A threonine in an exposed loop lay at the centre of the site addressed on a redox-active disulfide protein from Geobacteraceae. A partly hydrophobic helix flanked it on one side, and a short strand running into a second loop on the other. The binder was an antibody Fv, altered one candidate at a time, with each candidate made from the current lead and compared with it. All structures and outcomes described here were computed, so every verdict came from prediction and none from an assay.

The target sequence was: MKIEVLGTGCVDCITLYENTKKALAESGKQGEVLKVVEISSMLKYGITSLPALVIDGQLTCSGKLLSVAEIKGMI

The starting Fv was: VH: QVQLQQSGPELVRPGVSVKISCKGSGYTFRRHGMHWVKQSHAESLEWIGVIFTFIGYTNYNQKFKDKATMTVDISSSTAYLELARLTSEDSAIYYCARGSSNSRGLLYWGQGTLVTVSS VL: DIVMTQTPKFLLVSAGDKVTITCKASQSIDNQLTWYQQKPGQSPKLLIYYASNRHAGVPDRFTGSGYGTDFTFTISTVQAEDLAVYFCQQSDSLPFTFGGGTKVEIK

Co-folded model of the target and the binder:
Amino acid sequence: MKIEVLGTGCVDCITLYENTKKALAESGKQGEVLKVVEISSMLKYGITSLPALVIDGQLTCSGKLLSVAEIKGMI
Amino acid sequence: QVQLQQSGPELVRPGVSVKISCKGSGYTFRRHGMHWVKQSHAESLEWIGVIFTFIGYTNYNQKFKDKATMTVDISSSTAYLELARLTSEDSAIYYCARGSSNSRGLLYWGQGTLVTVSS
Amino acid sequence: DIVMTQTPKFLLVSAGDKVTITCKASQSIDNQLTWYQQKPGQSPKLLIYYASNRHAGVPDRFTGSGYGTDFTFTISTVQAEDLAVYFCQQSDSLPFTFGGGTKVEIK
């Protein structure tokens, strides 16, 4: 699976990225977590709330700081 | 209980500018972009643009880039739309809107601000 | 820009009738389509997201379907309170674009 964390380097965005990495590791599932900081990528996805979580090309959540447990429930 | 409260109606003369406010409450304002939508009549909705509130970056519909200016004041949780060099074609209801966390749709809307440009 | 062609522009129906509204996108938008209801004097209200998902609290009589370019919105048994203008909107890419609206009136 491919997980993209969209954000501009704010504390919320950094925290979501770290929580997502931990959630994937704890799930035992195969995949990668990418940090996406480019405005062009946010516009491509039509995303206007940050931080955002995109799983396998699907926006799953935006404008919320998800916990490790919440992310594990989505993957 | 996300709420978007807009400023009141404006009656203005051609050639002047107007600035509309939209105060957001019930959510973390900096995390959500603010969209603006023009309604010229009952069957006409046009997306003006969005401002990414935290970073201040704007994306405008090209049709409106020389007409509209979007700004935010994060400390007051307020977004602004300024409309320049008004003509009768700018007479409309202007909405602010916030997106859903679960989709890209516009879930929360202000009550609208009527702008009337008199001759 | 993605052009959204919405038909019909106007429907006059009786309570209990089925209403069908279509939107056609000028290019594929996958499932990135939203349906709104706007009652007289009110702001738009989101009813359907991702083409077919009802927002919380939206009655079962409202349904949406479609993928790609052709989308359908249905009110299975229209009620008097459904008098409104209905809009589709694509959210696949910026600028977001709306259909031209469908005014539904109850005789």

Residues are numbered sequentially along each chain, without an antibody numbering scheme. The prefixes H: and L: mark the binder's heavy and light chains, and residues without a prefix belong to the target.

In the starting model, the heavy chain surrounded the central threonine, Thr48, with H:Gly33, H:His35, H:Val50 and H:Phe52. CDR-H1 also formed salt bridges to Asp12, CDR-H2 covered the helix bearing Ile39 and Leu43, and CDR-H3 reached Tyr45 and Ser62.

The first candidate carried H:R104Y, in CDR-H3, and its predicted binding stayed about where it had been. The arginine had hydrogen-bonded to the backbone of Tyr45 while resting against Tyr45 and Gly46. Tyrosine preserved these interactions and extended to Leu59, so a positive charge seemed dispensable here. Elsewhere, gains such as a hydrogen bond from L:Asn31 to Gln58 came with losses, including the salt bridge from H:Arg30 to Asp12. The starting design remained the current lead.

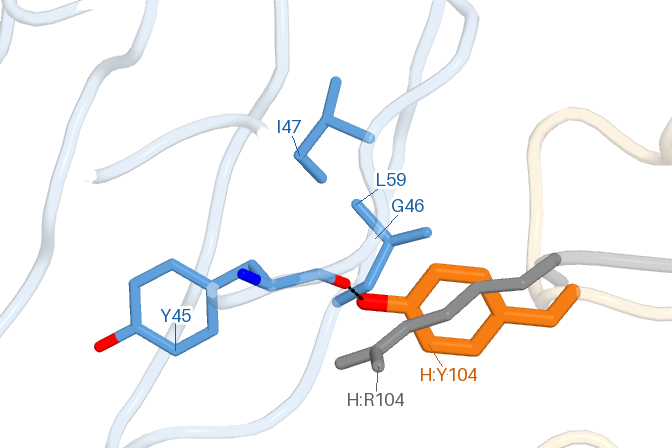
H:R104Y is shown near Tyr45, Gly46 and Leu59, with the old side chain in gray, the new one in orange and the target's residues in blue. Here and below, any dashes link polar atoms that lie close in one sampled model; a bond that most other predictions lack is treated as absent in the text.

Introduced into the binder, H:S101E/H:R104N gave a predicted affinity that was compromised. H:Ser101, also in CDR-H3, had hydrogen-bonded to the backbone of Ser62 through both its main chain and its hydroxyl, and lay against Lys64. Glutamate may have been too large for that close fit, despite the nearby lysine, and asparagine too short to replace the arginine. The complex could not be modelled reliably, leaving both explanations tentative, and the pair was discarded.

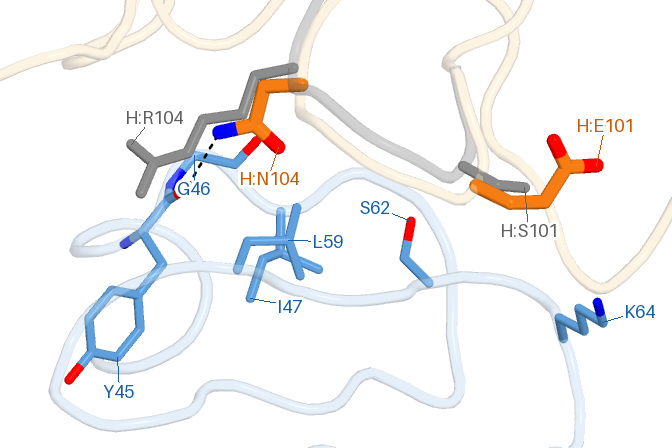
H:S101E/H:R104N is shown with Tyr45, Gly46, Leu59, Ser62 and Lys64.

For H:G33T/H:F54G, the computed affinity showed a steep decline from the current lead. H:Gly33 in CDR-H1 had shared a main-chain hydrogen bond with Thr48, and H:Phe54 in CDR-H2 had touched Cys10. A branched side chain could have obstructed the close approach to Thr48, while the new glycine removed a ring and may have loosened CDR-H2. No dependable structure emerged to distinguish these effects, and neither edit was kept.

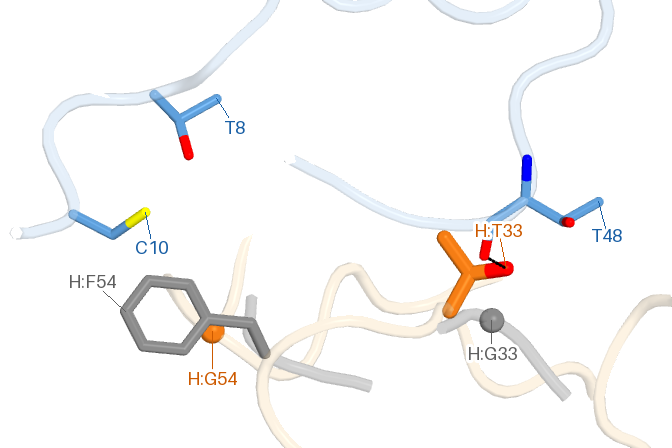
H:G33T/H:F54G is shown with Thr8, Cys10 and Thr48.

With the current lead as the baseline, H:I55F/L:F96W left predicted affinity essentially unchanged. H:Ile55 in CDR-H2 had met only Ile39, whereas phenylalanine also reached Thr8 and Leu50. In CDR-L3, tryptophan merely grazed Gly46, as L:Phe96 had done. Both positions apparently had room for a larger hydrophobic group, but the added surface brought no net benefit, and the lead was retained.

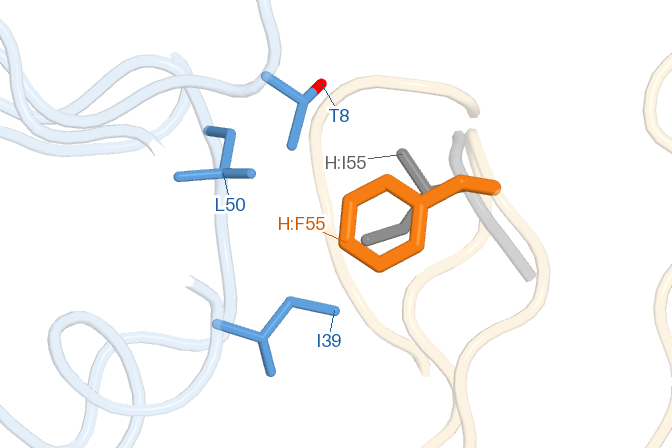
H:I55F is shown with Thr8, Ile39 and Leu50.

When H:R31D/H:I55H was made, recognition of the target was predicted to deteriorate sharply. H:Arg31 in CDR-H1 had formed a salt bridge with Asp12, a main-chain hydrogen bond with Leu50 and a contact with Gly63. Aspartate would have set like charges against each other, and histidine would have offered Ile39 a more polar partner. Charge reversal was a plausible cause, but the edits came together and the binding mode was uncertain. Both were dropped.

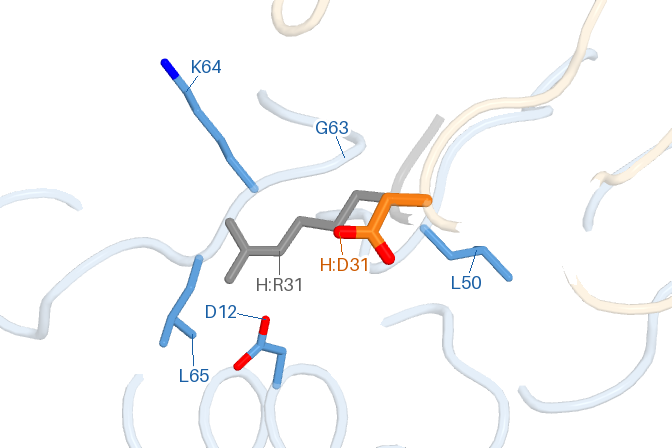
H:R31D is shown with Asp12, Leu50, Gly63 and Lys64.

Within the binding region, H:H32Q/H:V50K strongly disfavored binding in the prediction. H:His32 in CDR-H1 had bridged two target loops, hydrogen-bonding to Ser49 and to the backbone of Gly63, while H:Val50 in CDR-H2 had sat against Thr48. Flexible glutamine might not have reproduced the ring's geometry, and lysine would have brought a long, charged side chain into a snug site. With no trustworthy model of the complex, neither edit could be singled out, and the lead stood.

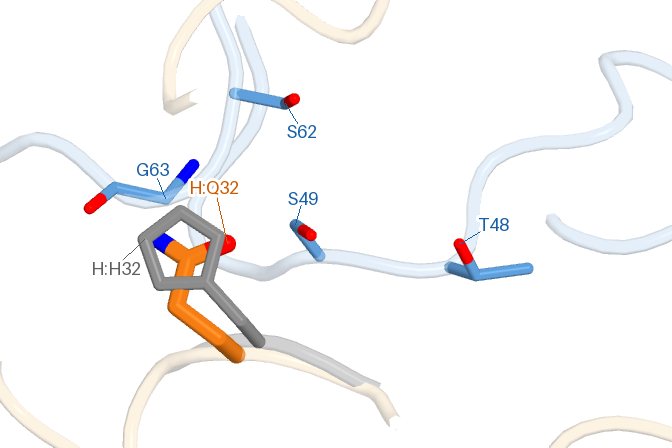
H:H32Q is shown with Thr48, Ser49, Ser62 and Gly63, with the variant superimposed on the earlier design's pose.

With H:F54N/H:N59Y, both in CDR-H2, predicted binding went up. Asparagine at H:54 gave up the contact with Cys10 and only brushed Thr8, showing that the phenyl ring was not essential. Tyrosine at H:59 met Leu43 as the original asparagine had, and H:Phe52 gained a contact with Leu50. An aromatic ring plausibly suited the exposed leucine better than an amide did, although the two edits were not separated. This candidate became the current lead.

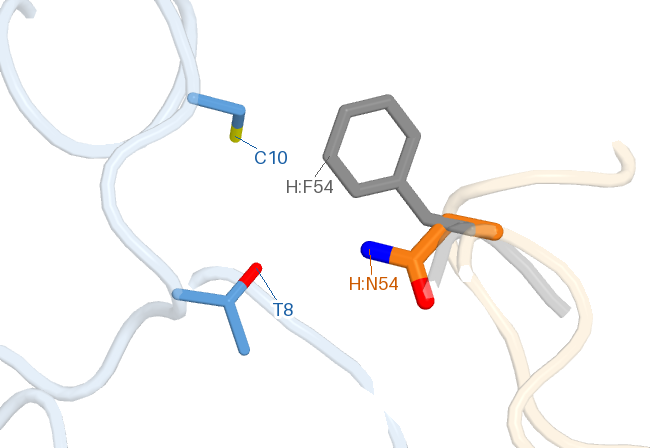
H:F54N is shown with Thr8 and Cys10.

Added to that design, H:T28I/L:D92S improved the computed affinity. Position H:28 in CDR-H1 had no persistent contact with the target before or after. L:Asp92 in CDR-L3 had been only marginally in touch with Lys44 and Tyr45, and serine was equally peripheral, with Gly46 added. Elsewhere, H:Phe52 picked up Met42 and the main chain of H:Ser101 gained a hydrogen bond to Ser62. The edited residues' own contacts did not explain the gain, which may have been indirect. Both edits were carried forward.

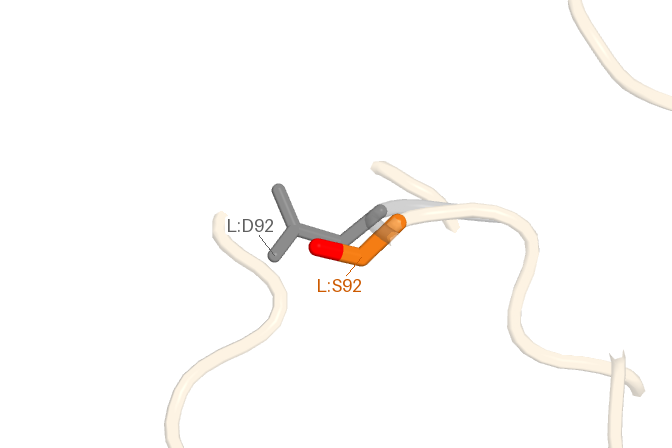
L:D92S is shown alone, as no target residue was close enough to be drawn.

The single edit H:S101L produced a large fall in predicted affinity relative to the current lead. The serine's hydrogen bonds to Ser62 and its contact with Lys64 all disappeared, leaving leucine only fleetingly near Ser62 and Gly63. Leucine lacks a hydroxyl, and its bulk probably also held the main chains apart. Together with the earlier glutamate candidate, this suggested that the position needed a small polar residue. Serine was retained.

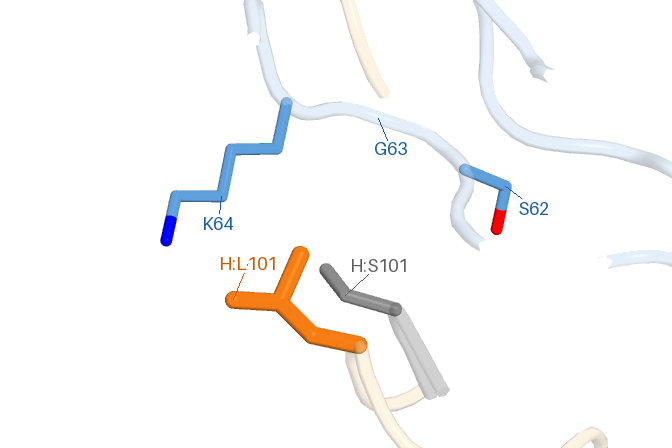
H:S101L is shown with Ser62, Gly63 and Lys64.

Measured against the same lead in the prediction, L:S91R/L:L94I lowered affinity for the target. Both positions lay in CDR-L3. L:Ser91 had skimmed Tyr45 and Gly46, and arginine did little more near Gly46 and Thr48, while isoleucine kept the contact that L:Leu94 had made with Leu43. The losses appeared in the heavy chain, where H:Phe52 left Met42, H:Tyr57 left Leu43 and H:Ser101 left Lys64. The added bulk or altered branching may have disturbed the seating of the Fv, and the pair was set aside.

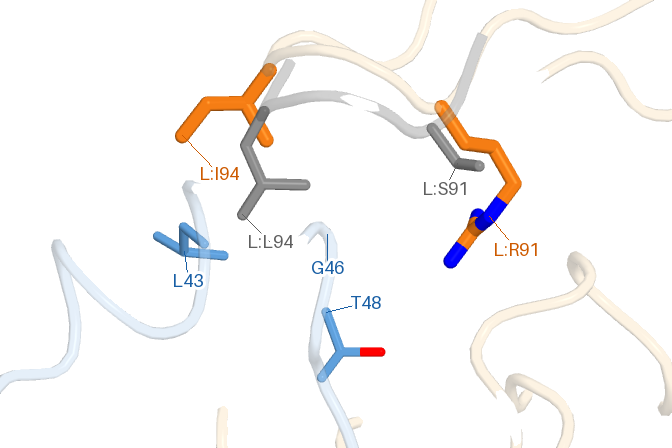
L:S91R/L:L94I is shown with Leu43, Gly46 and Thr48.

Once H:F52N/L:F96Y was introduced, recognition of the target was expected to worsen greatly. H:Phe52 in CDR-H2 had occupied a largely hydrophobic hollow formed by Ile39, Met42, Leu43, Thr48 and Leu50, which a small amide would fill poorly. L:Phe96 had only grazed Gly46 and had earlier accommodated tryptophan, making the loss of the heavy-chain ring the likelier cause. This remained an inference, since the candidate could not be placed on the target with confidence. Neither edit was adopted.

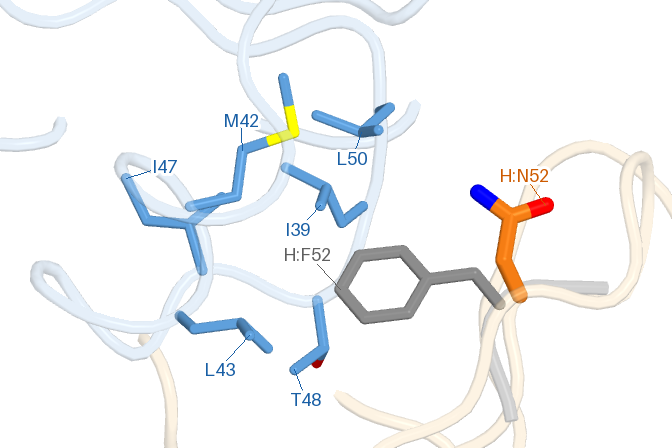
H:F52N is shown with Ile39, Met42, Leu43, Thr48 and Leu50, with the variant superimposed on the earlier design's pose.

The pair H:R104N/L:L94F weighed heavily against binding in the model. Asparagine touched Leu59 but lacked the arginine's hydrogen bond to the Tyr45 backbone, while phenylalanine at L:94 kept Leu43 and added Gly46. The centre of the interface also rearranged: the hydrogen bond from H:His35 moved from the side chain of Thr48 to its backbone, and H:Val50 lost contact with that residue. Insufficient reach at H:104, crowding at L:94, or both could have been responsible. The lead was unchanged.

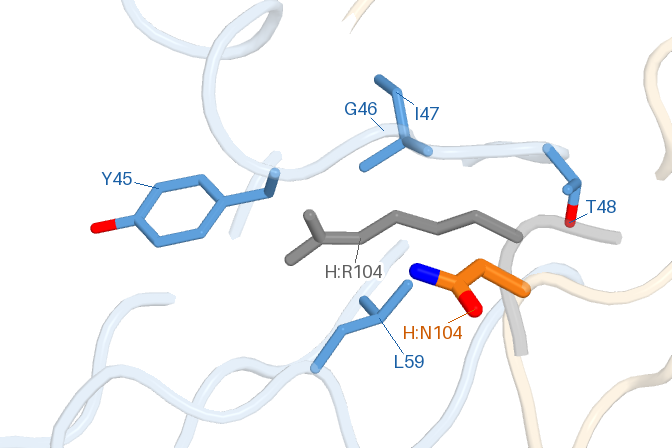
H:R104N is shown with Tyr45, Gly46, Thr48 and Leu59.

With H:G33P, predicted binding dropped a long way. Proline has no backbone NH, and the main-chain hydrogen bond that glycine had made with Thr48 was lost. The ring pressed against Ile47 and Thr48, and the binder shifted on the target. H:His35 lost its hold on Thr48 and H:His32 its packing with Gly63, for which new contacts with Ile47 evidently did not compensate. As the threonine candidate had hinted, there seemed to be little room for a side chain here, and glycine stayed.

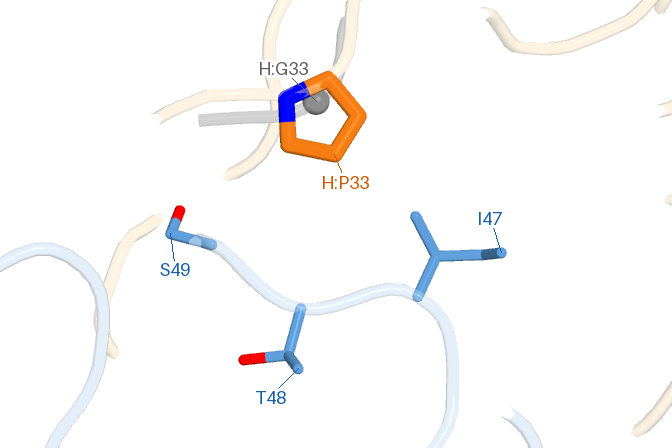
H:G33P is shown with Ile47, Thr48 and Ser49.

Placed in the current lead, H:R104Q gave a higher predicted affinity. Glutamine kept the hydrogen bond to the Tyr45 backbone and added contacts with Gly46 and Leu59, although H:Phe52 lost Met42. Being one methylene longer than asparagine, it apparently reached a backbone group that the shorter amide had missed. Tyrosine had made similar contacts without benefit in the starting design, so contacts alone did not account for the gain, and a compact, neutral side chain may simply have fitted better. This candidate became the current lead.

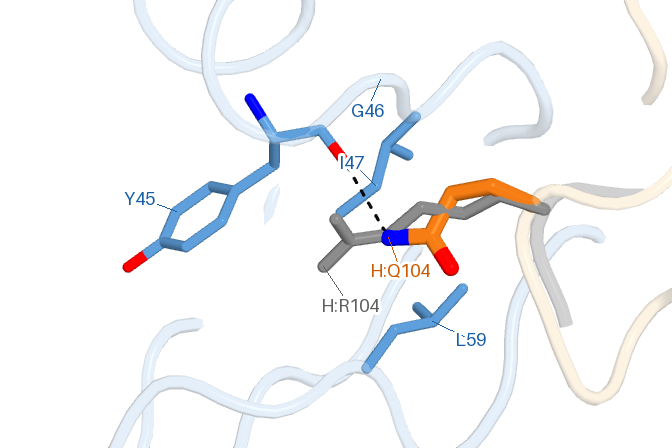
H:R104Q is shown with Tyr45, Gly46, Ile47 and Leu59.

For H:G99P, at the base of CDR-H3, the computed affinity was an improvement over the current lead. Glycine had made no lasting contact with the target, and proline came only lightly against Thr48 and Ser49. Meanwhile, H:Gln104 gained a contact with Ile47 and H:Ile55 regained one with Ile39. Unlike H:Gly33, this glycine had no hydrogen bond to the target to lose, and proline may have stiffened the loop in a shape suited to binding. The edit was kept.

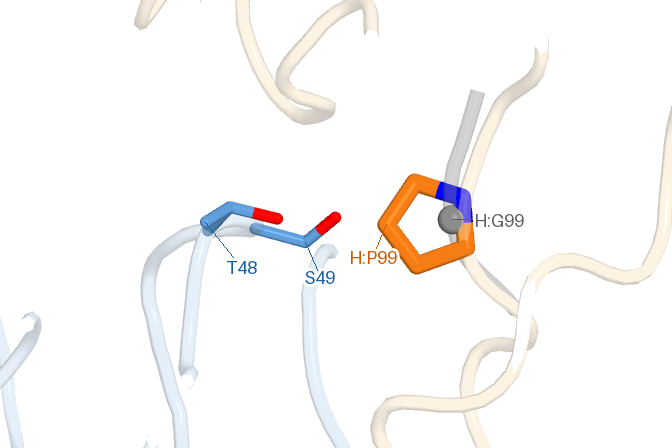
H:G99P is shown with Thr48 and Ser49.

That candidate was the best design overall. It combined H:T28I/H:F54N/H:N59Y/H:G99P/H:R104Q/L:D92S, had a confidently modelled interface and was predicted to bind far better than the starting Fv.

Its sequence was: VH: QVQLQQSGPELVRPGVSVKISCKGSGYIFRRHGMHWVKQSHAESLEWIGVIFTNIGYTYYNQKFKDKATMTVDISSSTAYLELARLTSEDSAIYYCARPSSNSQGLLYWGQGTLVTVSS VL: DIVMTQTPKFLLVSAGDKVTITCKASQSIDNQLTWYQQKPGQSPKLLIYYASNRHAGVPDRFTGSGYGTDFTFTISTVQAEDLAVYFCQQSSSLPFTFGGGTKVEIK

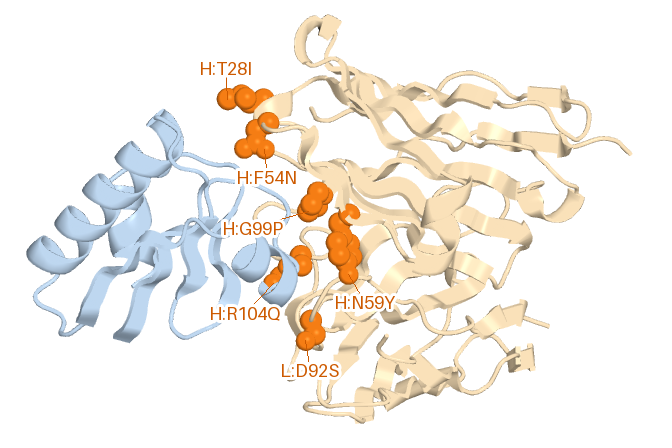
The whole final complex is shown with the target in pale blue, the binder in pale orange and the side chains that differ from the start as orange spheres.

Taken together, the predictions favored a binder that fitted closely around Thr48 and Ser49, with glycine at H:33 pairing with the target backbone, histidines at H:32 and H:35 making hydrogen bonds, and a compact valine at H:50. On the helical side, they favored hydrophobic cover for Ile39, Leu43 and neighbouring Leu50, centred on H:Phe52 and supported by H:Ile55, H:Tyr57, H:Tyr59 and L:Leu94. Arginines at H:30 and H:31 complemented Asp12. In CDR-H3, the preferred residues were proline at H:99, a small hydroxyl-bearing serine at H:101 for Ser62, and a neutral glutamine at H:104 long enough to reach the Tyr45 backbone. L:Asn31 and L:Tyr50 completed the modelled interface with hydrogen bonds to Gln58 and the Leu59 backbone.

The clearest changes to avoid, each tested alone, were proline at H:33 and leucine at H:101. Evidence from paired edits also argued against an acid facing Asp12, a lysine beside Thr48, a small polar replacement for H:Phe52, asparagine at H:104 and added bulk at L:91 or L:94. Extra contacts did not by themselves raise predicted affinity, and every predicted gain left the hydrogen bonds to Thr48 and Ser62 in place.